# Fitting a minibinder to a gammaproteobacterial bacteriocin

A site built from strands and loops poses a mixed chemical problem: a binder must cover nonpolar side chains without leaving nearby charges and backbone groups stripped of water and unpaired. Here the site belonged to a bacteriocin, or possibly one domain of it, from Gammaproteobacteria.

Target sequence: MAKYGLKAKETLVIEQDGSLLFINTSETDAISGNYLIGIDGRLSVNSVQRLPGKQLAISFDGNQITVSESDIEVKGRVAMVMGRG

Starting 71-residue minibinder: SNLLNPDGKRIYSNARDIFKALVRFYMRVKKKAAKASGEEKRDYEELLREVREVMEEVLEEIEEELAEELN

This is the structural model for those sequences.
């Protein structure tokens, strides 16, 4: 965890597909990368790319939607993956 | 920490639960390493070392939290 500048109190860990994803909850201003996001009270890990106009492009299995950043909650950035991922 | 619904993912949000998740992950990888050979086995063994390093760091954080609660 220190290798990636993470402390457990600033980390969420998600078990997904035989891997552990370590989420840095201090990184909530999405720019580019994989993020834990909240949509309608449900959590998802998706590739996110910031676009002009306070919009985010969110990828779902190769498909992409564009949303206002105000329509989702960015809970943190994936900082480390353990396993085959 | 609560189970993610509907995708069934588990989320661990405190050091103690993270440590438990790491132990389960460690044991799962260890079983895979025992069945593997060659380069795949060496990759799993390296992963086990990395998991153990993180487990030790998380344990230190748990110890710090307990020390604070006892004061």
């Amino acid at each position: 965890m220190a290798k990636y500048g993470l402390k457990a109190k600033e980390t969420l860990v998600i078990e997904q597909d035989g891997s552990l994803l370590f989420i840095n909850t201090s990184e909530t201003d999405a720019i580019s990368g994989n993020y834990l996001i909240g949509i309608d009270g449900r959590l998802s890990v998706n590739s996110v790319q910031r676009l002009p106009g306070k919009q985010l492009a969110i990828s779902f299995d190769g498909n992409q939607i564009t949303v206002s950043e105000s329509d989702i909650e960015v809970k943190g950035r994936v900082a480390m993956v353990m396993g085959r991922g | 920490s609560n189970l993610l619904n509907p995708d069934g993912k588990r989320i661990y949000s405190n050091a103690r639960d993270i440590f438990k998740a790491l132990v389960r992950f460690y044991m799962r990888v260890k079983k895979k390493a025992a069945k593997a050979s060659g380069e795949e086995k060496r990759d799993y063994e390296e992963l086990l070392r990395e998991v153990r390093e993180v487990m030790e760091e998380v344990l230190e954080e748990i110890e710090e939290e307990l020390a604070e609660e006892l004061n």

All structures and binding effects described here were predicted, not measured. Each trial mutated the best design so far, called the reference.

## Trial 1

Mutant A21M/K32V had diminished predicted binding. In binder helix 1, M21 reached target V13 and L20, whereas alanine had only grazed L20, and V32 lost a faint contact with target R84. Binder F25 left target M82 and G83, suggesting that methionine crowded the helix.

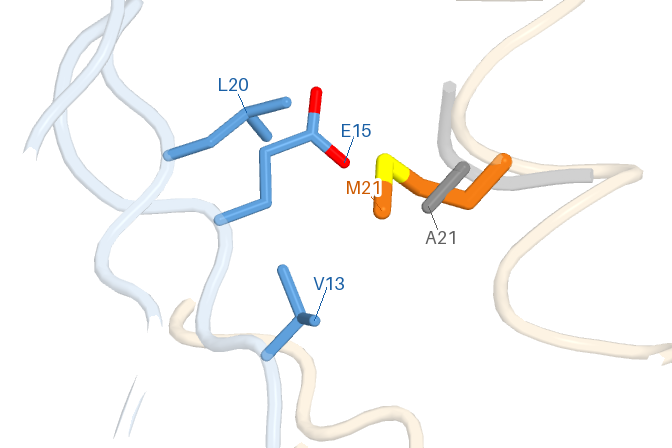
A21M beside target V13, E15 and L20, with the old side chain gray, the new orange and target residues blue. Only one of the repeated predictions is pictured each time, with dashes for its possible hydrogen bonds; some don't hold up in repeat predictions, and the text doesn't count them.

## Trial 2

N5L/K9R, compared with the reference, was predicted to preserve affinity. In the binder's loop, L5 gained packing against target L43, while R9 traded packing on target I14 for a hydrogen bond to Q16. Neither mutation was kept.

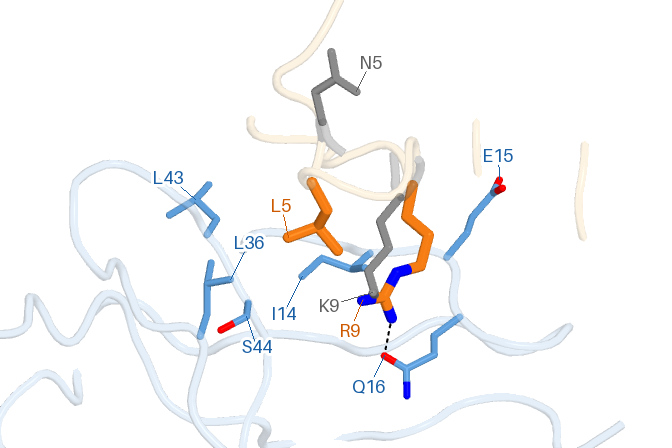
K9R and N5L near target I14, Q16 and L43.

## Trial 3

In silico, S13F/I18L/E57F sharply lowered affinity. Originally, binder loop residue S13 brushed target T11 and L12, I18 in helix 1 covered target V13, and E57 in helix 2 hydrogen-bonded to the target backbone at M1 and A2. Phenylalanine's side chain cannot make those bonds, but the mutant could not be placed reliably, leaving the cause uncertain.

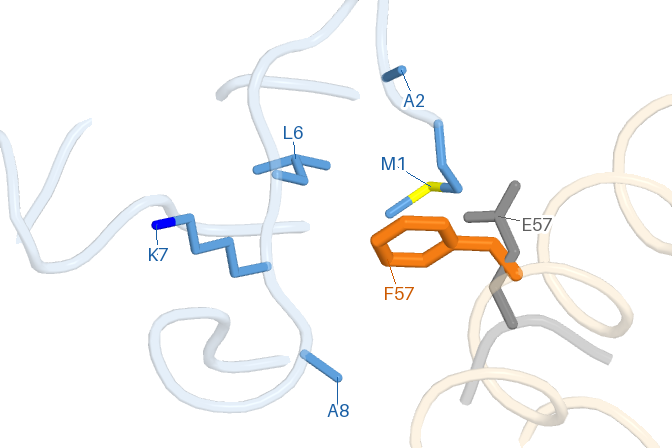
E57F with target M1, A2 and L6.

## Trial 4

For mutant R28Y/Y44F, modelled binding was preserved. Binder helix 1 lost the salt bridge from R28 to target E15, and Y28 merely skimmed target G18. Position 44 in helix 2 remained disengaged. New packing of binder Y12 against target E15 may have compensated.

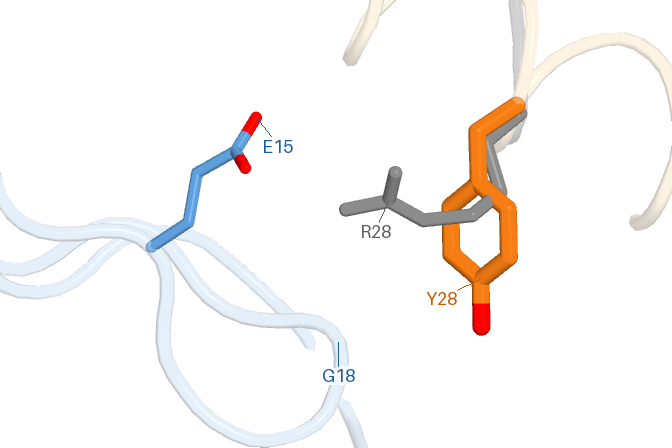
R28Y near target E15 and G18.

## Trial 5

L22N/F25V was predicted to reduce affinity greatly. In binder helix 1, F25 had spanned target L20, M82 and G83; valine reached only L20. Binder N22 set a polar amide against that same leucine. Poorer nonpolar coverage probably outweighed gains elsewhere, including a salt bridge from binder R24 to target E15.

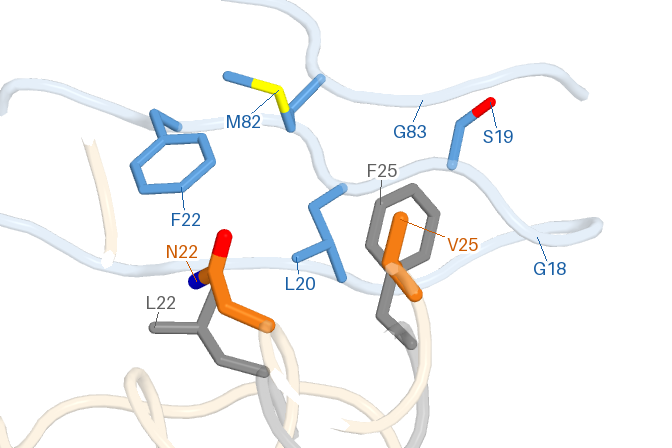
F25V and L22N with target L20, F22, M82 and G83.

## Trial 6

In silico, I11Y/V54A lowered affinity. Binder loop residue Y11 retained packing against target L12 and I14. In helix 2, however, V54 had rested on target M1, F22 and M82, and alanine scarcely reached that surface, making it the likelier cause.

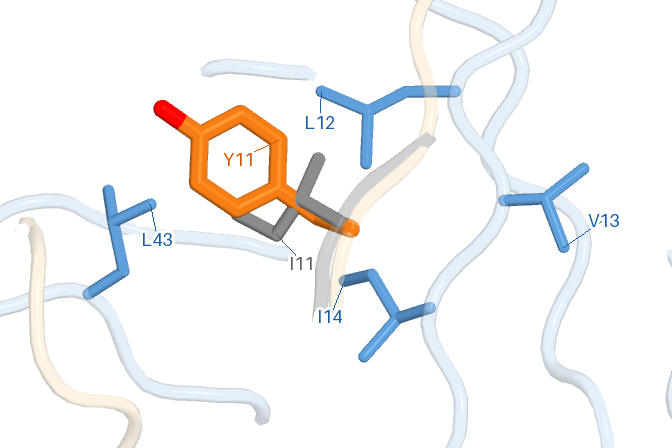
I11Y beside target L12, I14 and L43.

## Trial 7

Mutant D7G/F19Y/R49E showed preserved computed binding. The binder's loop lost only D7's glancing contact with target L43, and helical positions 19 and 49 had no lasting target contact before or after, which probably explained the tolerance.

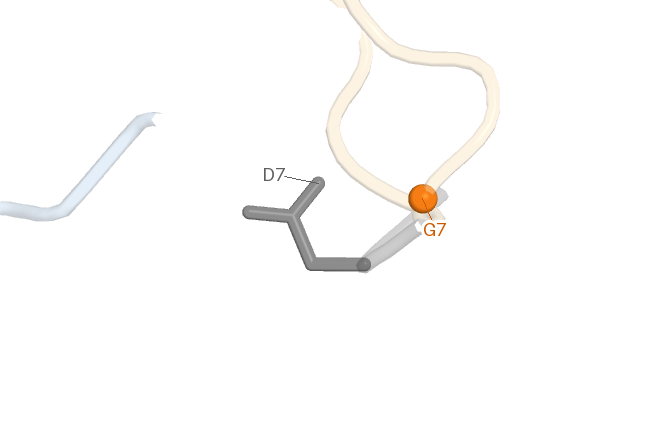
D7G, with the old binder overlaid on the new pose and no target residue near enough to draw.

## Trial 8

Against the reference, N5Q/F25E/E50F was predicted to reduce affinity. Binder Q5 grazed target L43, and F50 in helix 2 gained packing on target Y4, M80 and M82. Yet binder E25 touched only target L20, and R28 lost its salt bridge. Replacing a ring with a charge beside nonpolar residues plausibly dominated.

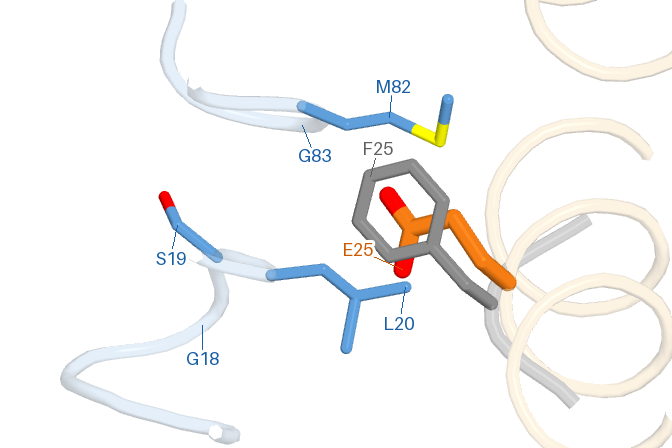
F25E near target L20, M82 and G83.

## Trial 9

In silico, I11L/D43R/E53D left affinity about the same. Binder L11 loosened the loop's packing on target L12 and I14. In helix 2, R43 stayed disengaged, while D53 gained a salt bridge to target K3 and packed against Y4. These effects may have cancelled, and the starting design remained the reference.

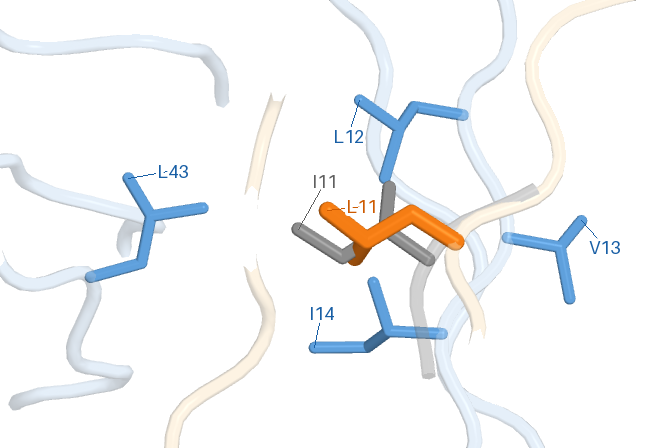
I11L with target L12, V13, I14 and L43.

## Trial 10

Mutant D43R/V51T had enhanced predicted binding and became the reference. In binder helix 2, threonine, similar to valine in shape, kept the packing on target M82, and R43 made no stable contact. Binder E53 newly engaged target K3 and Y4, and binder L22 settled against target L20, suggesting a subtle repositioning. Neither mutation was tested alone.

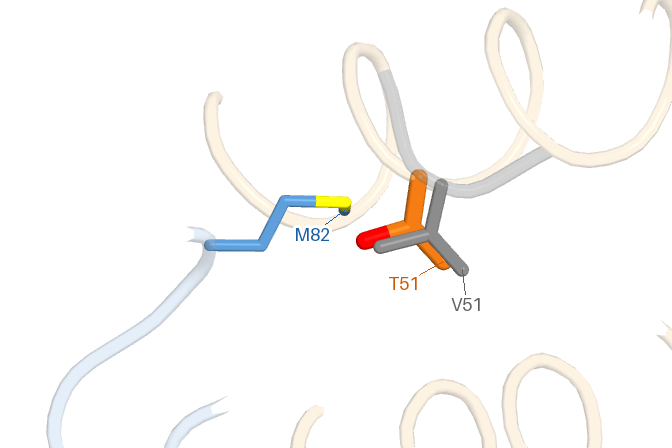
V51T beside target M82.

## Trial 11

L4K/A15Y/A21Q was predicted to reduce affinity severely. Binder K4 in the loop and Q21 in helix 1 made only marginal contacts, like their predecessors. Y15, also in helix 1, gained hydrogen bonds to target T11 and the backbone of K7 and A8, but binder E61 lost its packing on A8. The larger residues may have disturbed an existing fit.

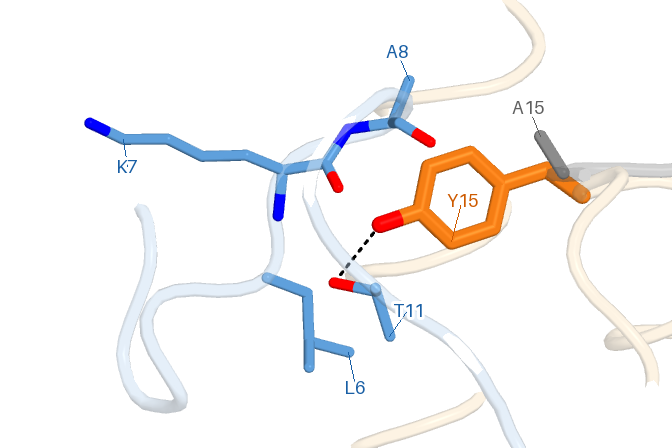
A15Y with target K7, A8 and T11.

## Trial 12

In silico, F25Y/E50Q/E56A raised affinity, and all three mutations were carried forward. Binder Y25 kept its ring against target L20 and M82 while adding a hydrogen bond to the G83 backbone. In helix 2, Q50 remained peripheral and A56 disengaged. Binder V29 and R43 also reached target G85 and R84, respectively. Tyrosine's hydroxyl offered a plausible explanation, although it was not isolated.

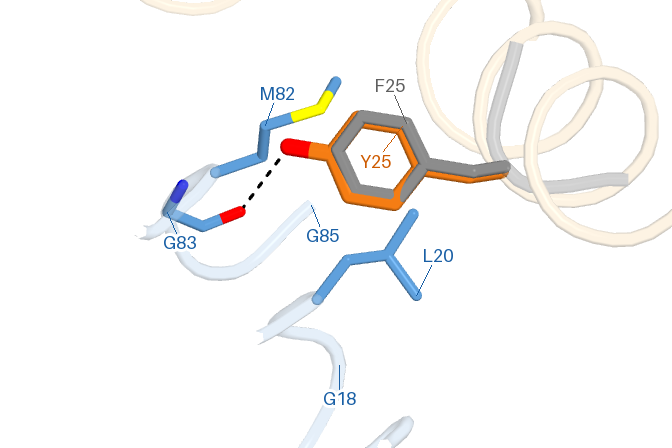
F25Y near target L20, M82 and G83.

## Trial 13

For mutant I11L/K35A/E61T, modelled binding was greatly diminished. Binder L11 packed against target L12, and position 35 in helix 1 stayed out of contact. In helix 2, T61 still touched target A8 but lost glutamate's hydrogen bond to its backbone; binder Y25 also lost its bond. Since I11L had been tolerated earlier, the shorter reach of T61 was a reasonable suspect.

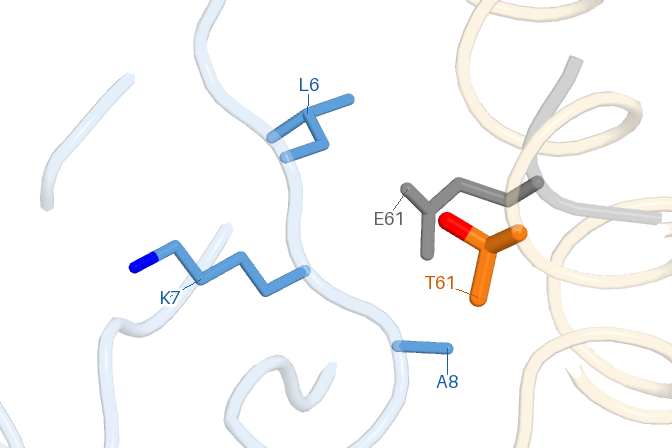
E61T beside target L6, K7 and A8.

## Trial 14

N2V/L4P/M27R was predicted to reduce affinity. Binder loop residue P4 brushed target L43, while V2 in the loop and R27 in helix 1 remained disengaged. Helix 1 lost contacts with target G18 and G85, which the mutated residues' own contacts did not explain.

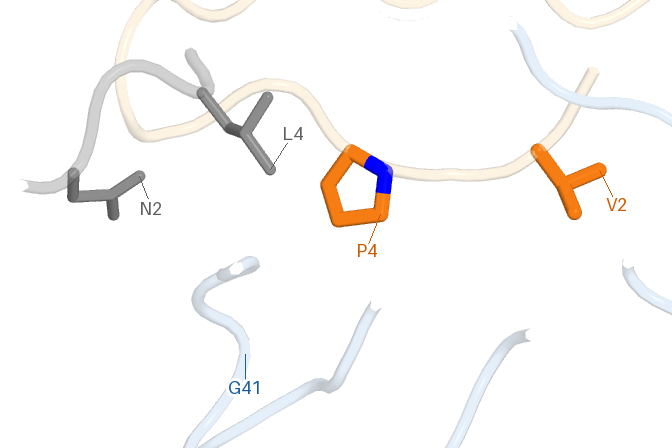
L4P and N2V near target G41, with the old binder overlaid on the new pose.

## Trial 15

In silico, K9R/L66I did not appreciably alter affinity. Binder loop position 9, disengaged in this reference, gained packing on target I14 and Q16 and hydrogen bonds to Q16 and the L43 backbone. I66 in helix 2 made no steady contact. Binder V54 left target M80, perhaps offsetting the gains.

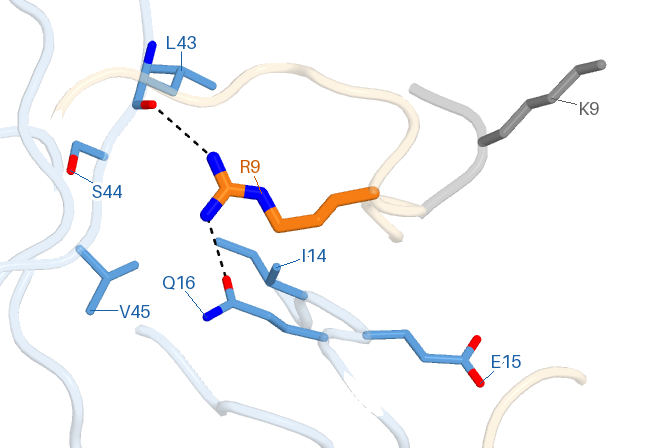
K9R near target I14, Q16 and L43, with the old binder overlaid on the new pose.

## Trial 16

Mutant V29G/Q50N had sharply diminished predicted binding. Binder N50 remained peripheral, but positions 29 and 32 both released target G85, and binder R28 lost its bond to the target's G18 backbone. Glycine removed a packing surface and may also have destabilized helix 1.

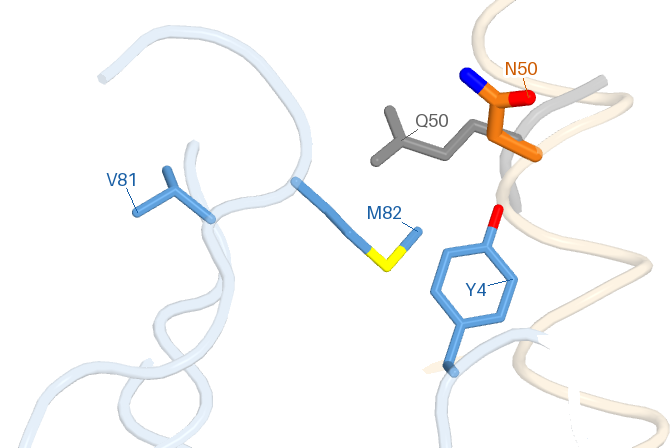
Q50N with target Y4, V81 and M82.

## The resulting design

The best design came from trial 12. It carried F25Y, D43R, E50Q, V51T and E56A, had a confidently modelled interface, and was predicted to bind far better than the start.

Final sequence: SNLLNPDGKRIYSNARDIFKALVRYYMRVKKKAAKASGEEKRRYEELLRQTREVMAEVLEEIEEELAEELN

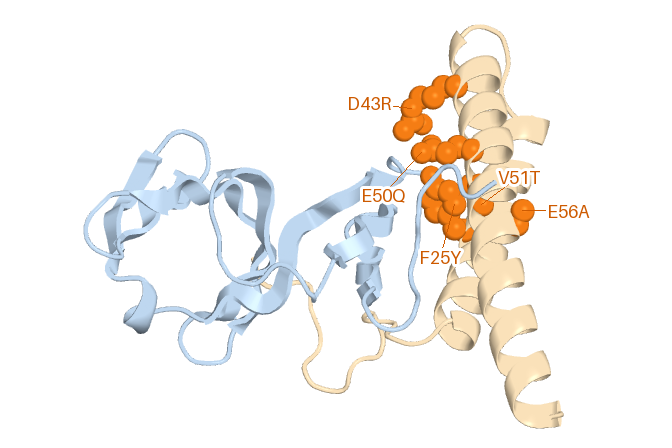
The final complex, with the target pale blue, the binder pale orange and mutated side chains as orange spheres.

## What this target wants

The predictions favored nonpolar coverage of the target's strands, with binder I18 on target V13, L22 on M82, and V54 on F22, M80 and M82. Binder position 25 did best with an aromatic ring, particularly tyrosine, while threonine suited position 51.

Around this core, the favored models paired the backbones of binder R10 and Y12 with target E15 and V13. Binder R24 and R28 complemented target E15, although R28 appeared replaceable. Binder glutamates 53, 57 and 61 secured the target's N-terminal loop, while V29, K32 and R43 held its C-terminal end.

Because mutations came in groups, the warnings remained inferences. The predictions disfavored enlarging binder A15 or A21, shrinking V29 or V54, placing a polar residue at 22 or a small or charged one at 25, and sacrificing the bonds from E57 or E61 to the target backbone. Extra contacts from binder loop positions 5 and 9 brought no clear predicted benefit.